W142, a helix tryptophan, is the most distinctive residue at this site on the target, a DUF4254 domain-containing protein from Nocardia. Around it lie the helix residues L37, Y120, E124, L127 and M128, with R41, E43 and an acidic loop (E131, D132) further out. The binder is a nanobody of 114 residues. Both chains are numbered sequentially from their first residue, so the nanobody numbers follow no antibody scheme.

All structures and outcomes on this page were computed; none was measured.

Target sequence: MTITTSPELVDARVPRDRVAAETTSDQHSLPDWHQLLAAFRGEIGRLPGDNLVTRWASDFASLHRVRHLNPNRSAEIDCRRRQIVILVDSWTETYVTTTSHGGSSRRSFGAAADLLAAAYVAAEYCLMAAEDASAAPVHAAWERVAELACRWNDLVAENPGRWQPSGVADQDRR

Starting nanobody: QVQLVETGGGLVQPGGSLRLSCTASGFTVSNRFMTWYRQAPGKQRELVAVISAGDDRTNYTDSVRGRFTISRDNTKNMVYLQMNSLKPEDTAVYYCNVLASDSWGQGTQVTVSS

Predicted structure:
């Protein structure tokens, strides 16, 4: 099945003004937690023009769902998730973070996104397994998601200098 | 653009039945966890039913189990809520959504009154 609306032909040779102008700033910044959850829900991260981290977040969620349904494939899936963690971390080192030598610890944006995706998918299945879909264990699972989403936002906030803000860091007046 | 439109609400007597429909556009329902919520006047929105991605398993709150059935039709990109043995406490606006989304449609009013 060839999908003619598929962006397979989003030709890297010819990024045009209208496309580049709308997506350029998004391509260089980390998604916030709302965008990660939207990617886990399948609302964004579906198209080649989308921010790469949102696309990788969508992949994490898909992999965790397949892992849940197919425990005998867990080794294969875990290998693929680790590869995506590396891709996320390489991307963030290129476009977001500077060297972390000044920090007391290293953090992996890929591992943080993967953990949040795992918690999100676990909350989905907790909802399905609960005797009452509105019971306390279901609420607790979604509270875990919220906790990890906050930690993701903390990681993003710790890296404000990477954003190319020729207007943000200096422009409190605007 | 992602949209969900709920229809099929109405006024019904206790013990009656209604079937709610949710039409999705801008995404497909086939591999998503889809939900129904309801909100009675002065109350918080509460989960009613969920259908899982992939294997079409379902779950319900205890107040509706055995009376309500969630289903979907992937060819029409629709989600349904069949409501049987309706009670006055089922009176609410009913909303369809993707699980964990905070983007809500207008909903459809169900009123159960004798």
């Amino acid at each position: 099945m060839t999908i003619t609306t598929s962006p397979e032909l989003v030709d890297a040779r010819v990024p045009r003004d209208r496309v580049a102008a709308e997506t350029t700033s998004d391509q260089h910044s980390l998604p916030d937690w709302h965008q990660l959850l939207a990617a886990f829900r399948g609302e964004i991260g579906r198209l080649p023009g989308d921010n790469l981290v949102t696309r990788w977040a969508s992949d994490f969620a898909s992999l965790h769902r397949v892992r849940h349904l197919n425990p005998n494939r867990s080794a294969e899936i875990d290998c693929r998730r680790r590869q995506i963690v590396i891709l996320v971390d390489s991307w963030t080192e290129t476009y977001v973070t500077t060297t972390s030598h000044g920090g007391s610890s290293r953090r992996s944006f890929g591992a943080a996104a993967d953990l949040l995706a795992a918690a999100y998918v676990a909350a989905e299945y907790c909802l399905m397994a609960a005797e009452d879909a509105s019971a306390a264990p279901v609420h607790a699972a979604w509270e875990r998601v919220a906790e990890l989403a906050c930690r993701w936002n903390d990681l993003v906030a710790e890296n404000p200098g990477r954003w190319q803000p020729s207007g943000v860091a200096d422009q409190d007046r605007r | 653009q992602v949209q969900l439109v709920e229809t099929g609400g109405g006024l019904v007597q206790p013990g009656g039945s209604l079937r709610l429909s949710c039409t999705a556009s801008g995404f497909t329902v086939s591999n998503r966890f889809m939900t129904w919520y309801r909100q009675a006047p002065g109350k918080q929105r509460e989960l009613v039913a969920v259908i899982s991605a992939g294997d079409d398993r379902t779950n319900y709150t205890d107040s509706v189990r055995g009376r309500f059935t969630i289903s979907r039709d992937n060819t029409k990109n629709m989600v349904y809520l069949q409501m049987n043995s309706l009670k006055p406490e089922d009176t609410a606006v009913y909303y369809c959504n993707v699980l964990a989304s905070d983007s809500w449609g207008q909903g459809t009013q169900v009123t159960v009154s004798s």

In the starting model, the binder's CDR3 residue L99 packed against target E124, L127 and W142, and its backbone hydrogen-bonded to Y120. Next to it, binder A100 sat against Y120 and W142. In CDR2, binder N59 used its side chain to hydrogen-bond to the backbone of target L127 and A130. In CDR1, binder R32 reached the backbone of target R41 and G42. Each mutant below was compared with the parent, the best design at that point.

### G54L with V98G

The binder bearing G54L and V98G was predicted to stick to the target better than the parent, and it became the new parent. G54, in CDR2, had made no steady contact; L54 packed on target L69. V98, in CDR3, had packed on target R41, and G98 hardly met it. The pose also shifted, bringing binder V2 against E43. The new greasy contact at L69 may have helped, but the two replacements were not separated.

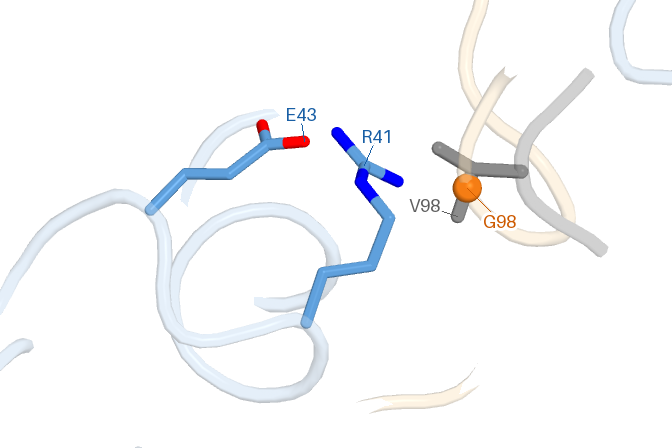
V98G beside target residues R41 and E43, with the old side chain in gray, the new one in orange and the target's residues in blue. These views use one predicted model apiece and draw its polar contacts as dashes; some don't hold up in repeat predictions, and the text doesn't count them.

### L99Y with D102V

It seems that the L99Y, D102V variant would bind the target far less strongly than the parent, which was kept. L99 had filled the space by E124, L127 and W142, while D102, also in CDR3, had formed a salt bridge with target R16 and a hydrogen bond to H34. The mutant could not be placed reliably on the target, so its new contacts can't be read. Loss of the aspartate's charge is one possible reason, but the tyrosine changed at the same time.

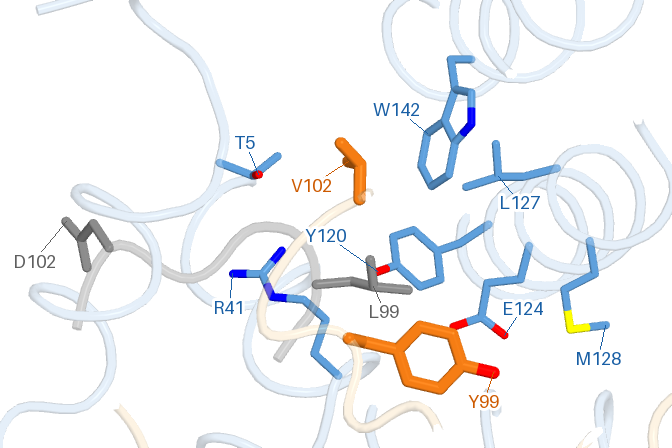
L99Y and D102V, drawn with target residues T5, R41, Y120, E124, L127, M128 and W142.

### A100W with S101E

With A100W and S101E, the overall complex was predicted to be much more loosely bound, and the parent stayed. A100 had been a small residue against W142, its backbone hydrogen-bonded to R41. W100 packed on target W33, L37, W142 and V145, but that backbone bond was gone. S101 had packed on R41, whereas E101 came near E43, a like charge. Binder R32 also lost its bond to the backbone of R41. Bulk at 100 and repulsion at 101 are both plausible causes, and this mutant can't tell them apart.

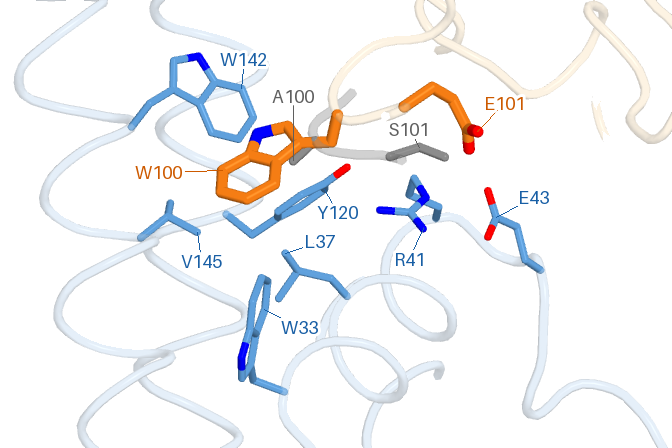
A100W and S101E, drawn with target residues W33, L37, R41, E43, Y120, W142 and V145.

### R32E with L99F

R32E together with L99F was predicted to weaken binding to the target, so the parent was retained. R32 had hydrogen-bonded to the backbone of R41; E32 formed a salt bridge with target R46 instead. F99 kept the backbone bond to Y120 and the packing on E124 and L127, and added Y120 and A123, but no longer touched W142. The new salt bridge evidently did not make up for the losses, though the share of each replacement is unknown.

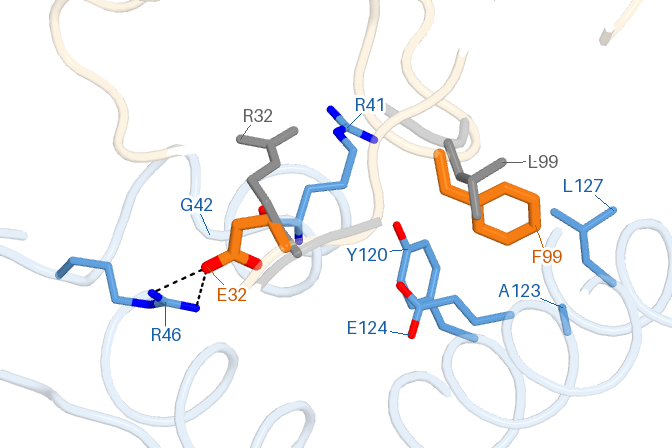
R32E and L99F, drawn with target residues R41, G42, R46, Y120, A123, E124 and L127.

### R57K

The binder bearing R57K was predicted to stick to the target better than the parent, and it was carried forward. Residue 57 is in CDR2, at the edge of the interface. Both the arginine and the lysine only grazed target M128, and both are positively charged. The one recorded gain was elsewhere, a hydrogen bond from the backbone of binder D62 to target D132. The contacts at 57 itself do not explain the result.

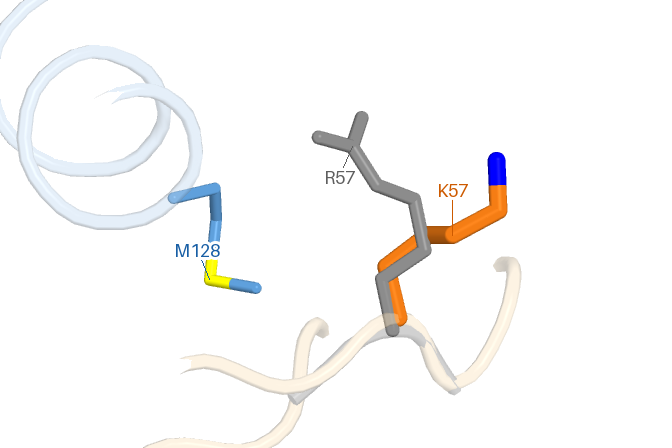
R57K beside target residue M128.

### K57L

It seems that the K57L variant would bind the target far less strongly than the parent, which stayed in place. L57 grazed M128 just as K57 had, so the contacts again give no explanation. The plain chemical difference is the lost positive charge, which may matter next to a target with acidic residues around the site.

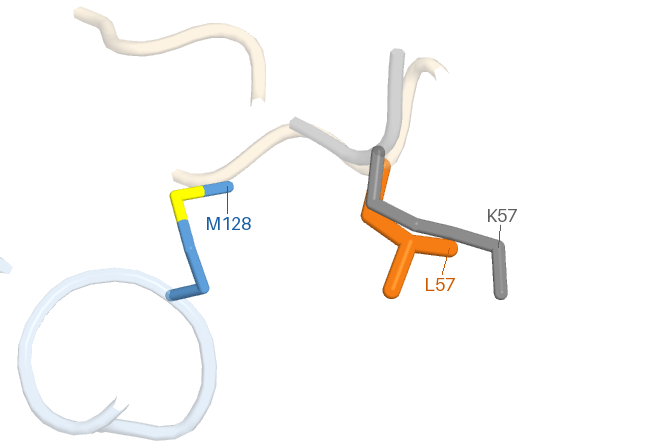
K57L beside target residue M128.

### A100T

With A100T, the overall complex was predicted to be more loosely bound, and the parent was kept. T100 held on to the backbone bond to R41 and the packing on W142. It even added hydrogen bonds to R41 and Y120, and packing on Y120. Against that, binder R32 no longer packed on E43. The extra contacts at 100 point the other way from the outcome; perhaps the larger side chain fitted poorly in a space that suited alanine.

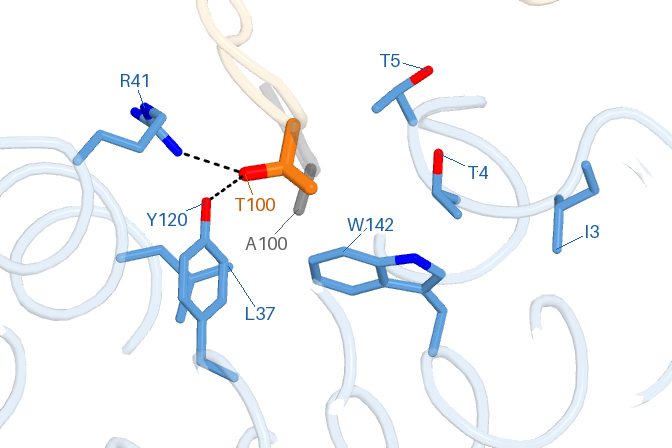
A100T, drawn with target residues I3, T4, T5, L37, R41, Y120 and W142.

### N31T with G98V

N31T together with G98V was predicted to weaken binding to the target, so the parent did not change. N31, in CDR1, had made no steady contact, and T31 only brushed target R46. V98 packed on R41, as the valine of the starting design had. Meanwhile binder V2 and R32 both lost their packing on E43. Those losses may have outweighed the gain at R41, but the pair leaves the blame undivided.

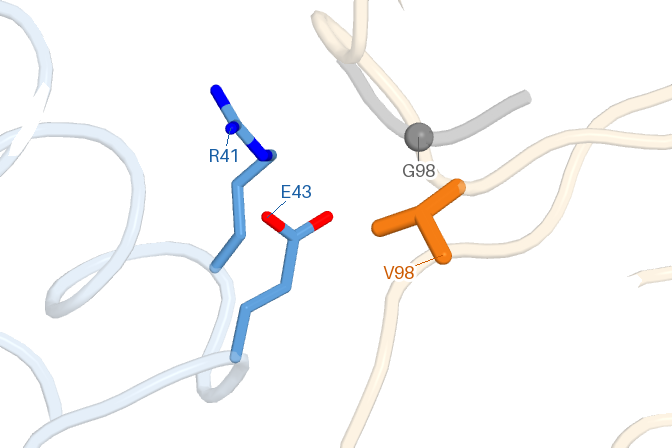
G98V beside target residues R41 and E43.

### F27H

The binder bearing F27H was predicted to stick to the target better than the parent, and it became the new parent. F27, in CDR1, had packed on E43. H27 kept that packing and added a hydrogen bond from its side chain to the backbone of E43. A plausible reason is that histidine is aromatic like phenylalanine but also polar, so it could do both jobs.

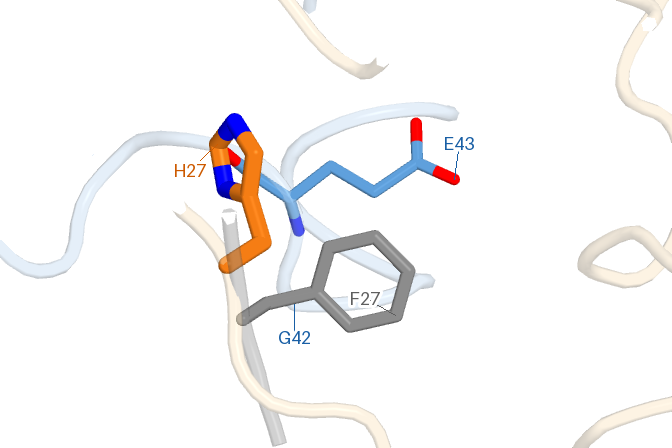
F27H beside target residues G42 and E43.

### N31T

It seems that the N31T variant would bind the target less strongly than the parent, which was kept. As before, T31 merely brushed R46, where N31 had touched nothing steadily. Elsewhere, binder L47 lost its packing on L127 and L54 its packing on R65 of the target. Why a change at 31 should go with those losses is not clear from the contacts.

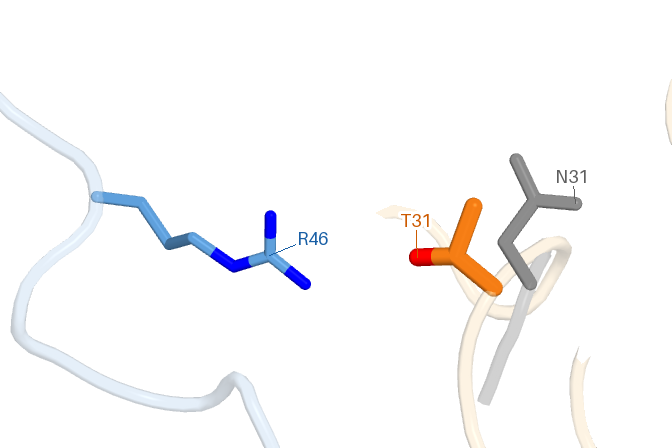
N31T beside target residue R46, with the old binder laid onto the new pose.

### D102S

With D102S, the overall complex was predicted to be more loosely bound, and the parent stayed. D102 had only lightly touched H34 in the parent, and S102 packed on target D11. Binder R32 gained a bond to the backbone of G42 but lost its salt bridge with E43, and F33 lost Y125. Removing the negative charge at 102 may have cost something, although the direct contacts there were slight.

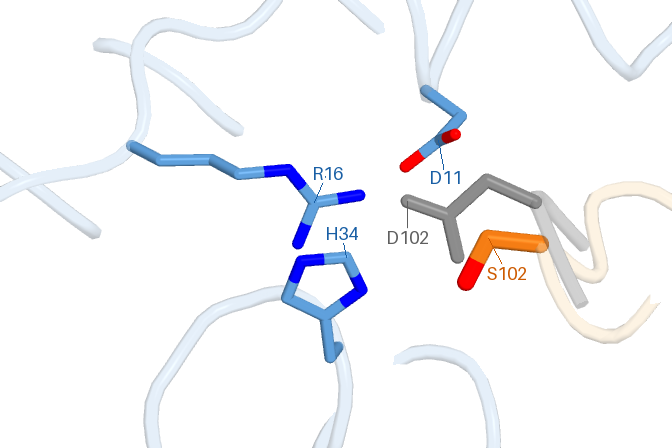
D102S, drawn with target residues D11, R16 and H34, with the old binder laid onto the new pose.

### L99F

L99F was predicted to weaken binding to the target greatly, so the parent was retained. L99's backbone had hydrogen-bonded to both R41 and Y120; F99 kept only the bond to Y120. Its side chain packed on Y120, A123, E124 and L127 but left W142. The H27 bond to E43 disappeared too. The larger aromatic ring probably did not fit the space that leucine had filled.

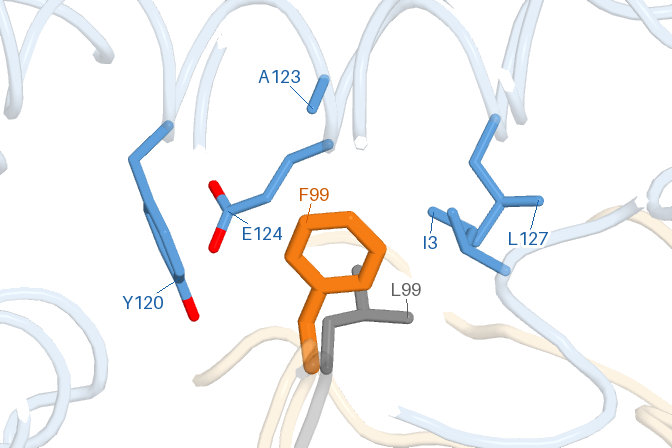
L99F, drawn with target residues I3, Y120, A123, E124 and L127, with the old binder laid onto the new pose.

### N59L

The binder bearing N59L was predicted to stick to the target far worse than the parent, which was kept. N59 had hydrogen-bonded to the backbone of L127 and A130 and packed on M128. L59 packed on L127 and M128 but could make no such bonds. The pose shifted, and the backbone pairing of binder Y60 with A133 was lost. Losing the polar side chain is the likeliest reason.

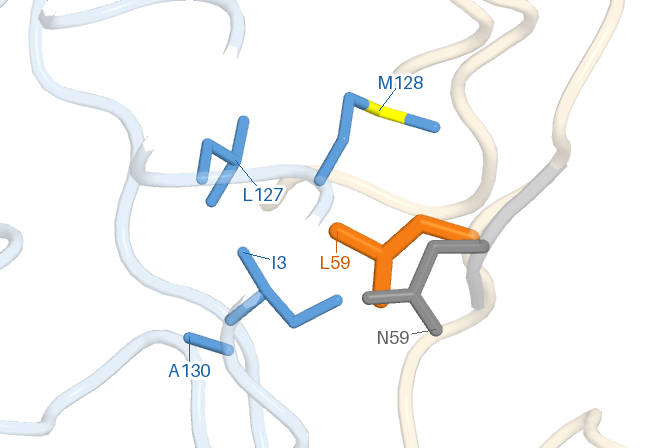
N59L, drawn with target residues I3, L127, M128 and A130, with the old binder laid onto the new pose.

### A100S with D102L

It seems that the A100S, D102L variant would bind the target far less strongly than the parent, which stayed. S100 kept its contacts with R41 and W142, and added hydrogen bonds to R41 and Y120 and packing on P7. L102 packed on D11 and W33, where D102 had lightly touched H34. L99 lost its backbone bond to R41. The added contacts did not pay off; the lost charge at 102 may have contributed, but the replacements were not separated.

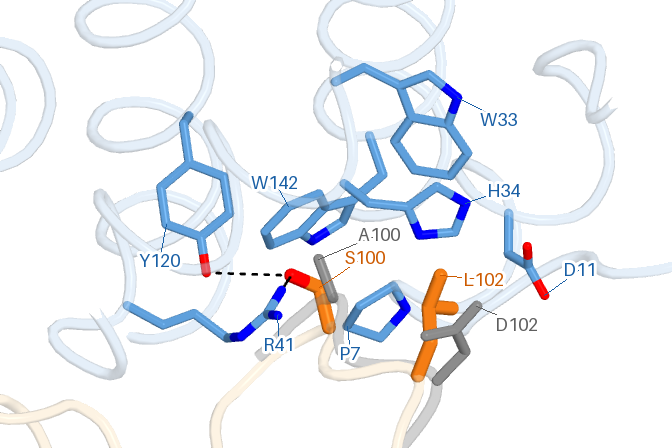
A100S and D102L, drawn with target residues P7, D11, W33, H34, R41, Y120 and W142, with the old binder laid onto the new pose.

### G98S

With G98S, the overall complex was predicted to be more loosely bound, and the parent was kept. G98 had barely met R41, and S98 lightly touched R41 and E43. R32 gained a bond to the backbone of G42 and A100 packed on Y120, but H27 lost its bond to E43 and L99 its backbone bond to R41. Those two lost bonds may account for the result.

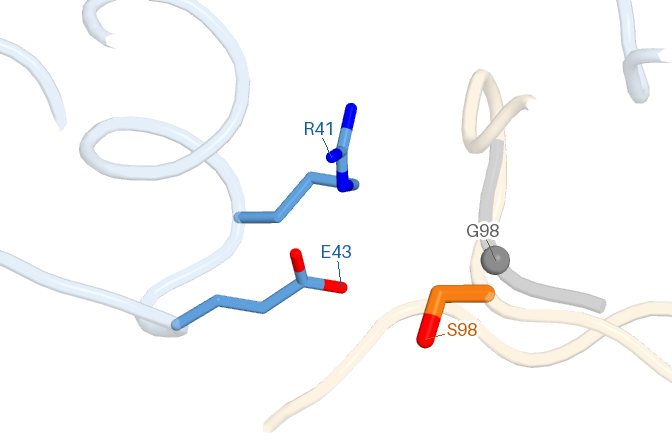
G98S beside target residues R41 and E43, with the old binder laid onto the new pose.

### The best design and what the site wants

The best design overall was the F27H mutant, which also carries G54L, V98G and R57K. It was predicted to bind far better than the starting nanobody.

Best nanobody: QVQLVETGGGLVQPGGSLRLSCTASGHTVSNRFMTWYRQAPGKQRELVAVISALDDKTNYTDSVRGRFTISRDNTKNMVYLQMNSLKPEDTAVYYCNGLASDSWGQGTQVTVSS

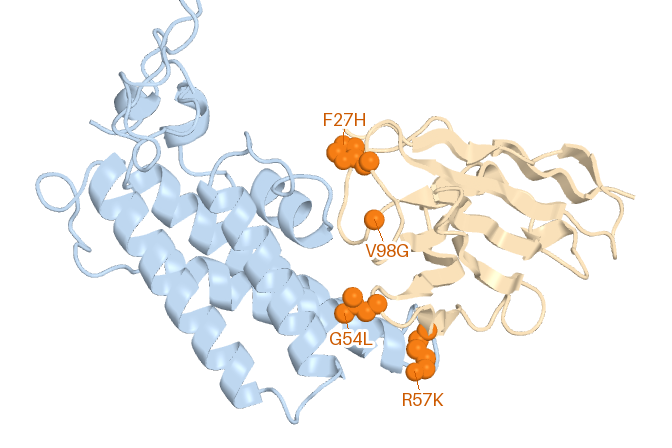
The whole final complex, with the target in pale blue, the binder in pale orange and the side chains that differ from the start as orange spheres.

The predictions favor leucine at binder position 99, packed on E124, L127 and W142. Phenylalanine did much worse there on its own, and tyrosine failed alongside a second change. Position 100 favors alanine: threonine was worse alone, and serine and tryptophan were worse in pairs, despite added contacts. At 59, asparagine is favored for its bonds to the target backbone, which leucine cannot make.

Around target E43, the predictions favor histidine at 27 and arginine at 32, though R32E was tried only with L99F. Position 57 favors a positive charge, lysine over arginine, and leucine did much worse. Aspartate is favored at 102, where serine was worse alone and valine and leucine were worse in company.

Leucine at 54 and glycine at 98 arrived together, so their separate value is uncertain, but serine at 98 was worse alone. Asparagine at 31 is favored over threonine, for no visible reason. What to avoid, on these predictions, is bulk at 99 and 100, loss of charge at 57 and 102, and trading N59 for a greasy side chain. Extra contacts alone were a poor guide.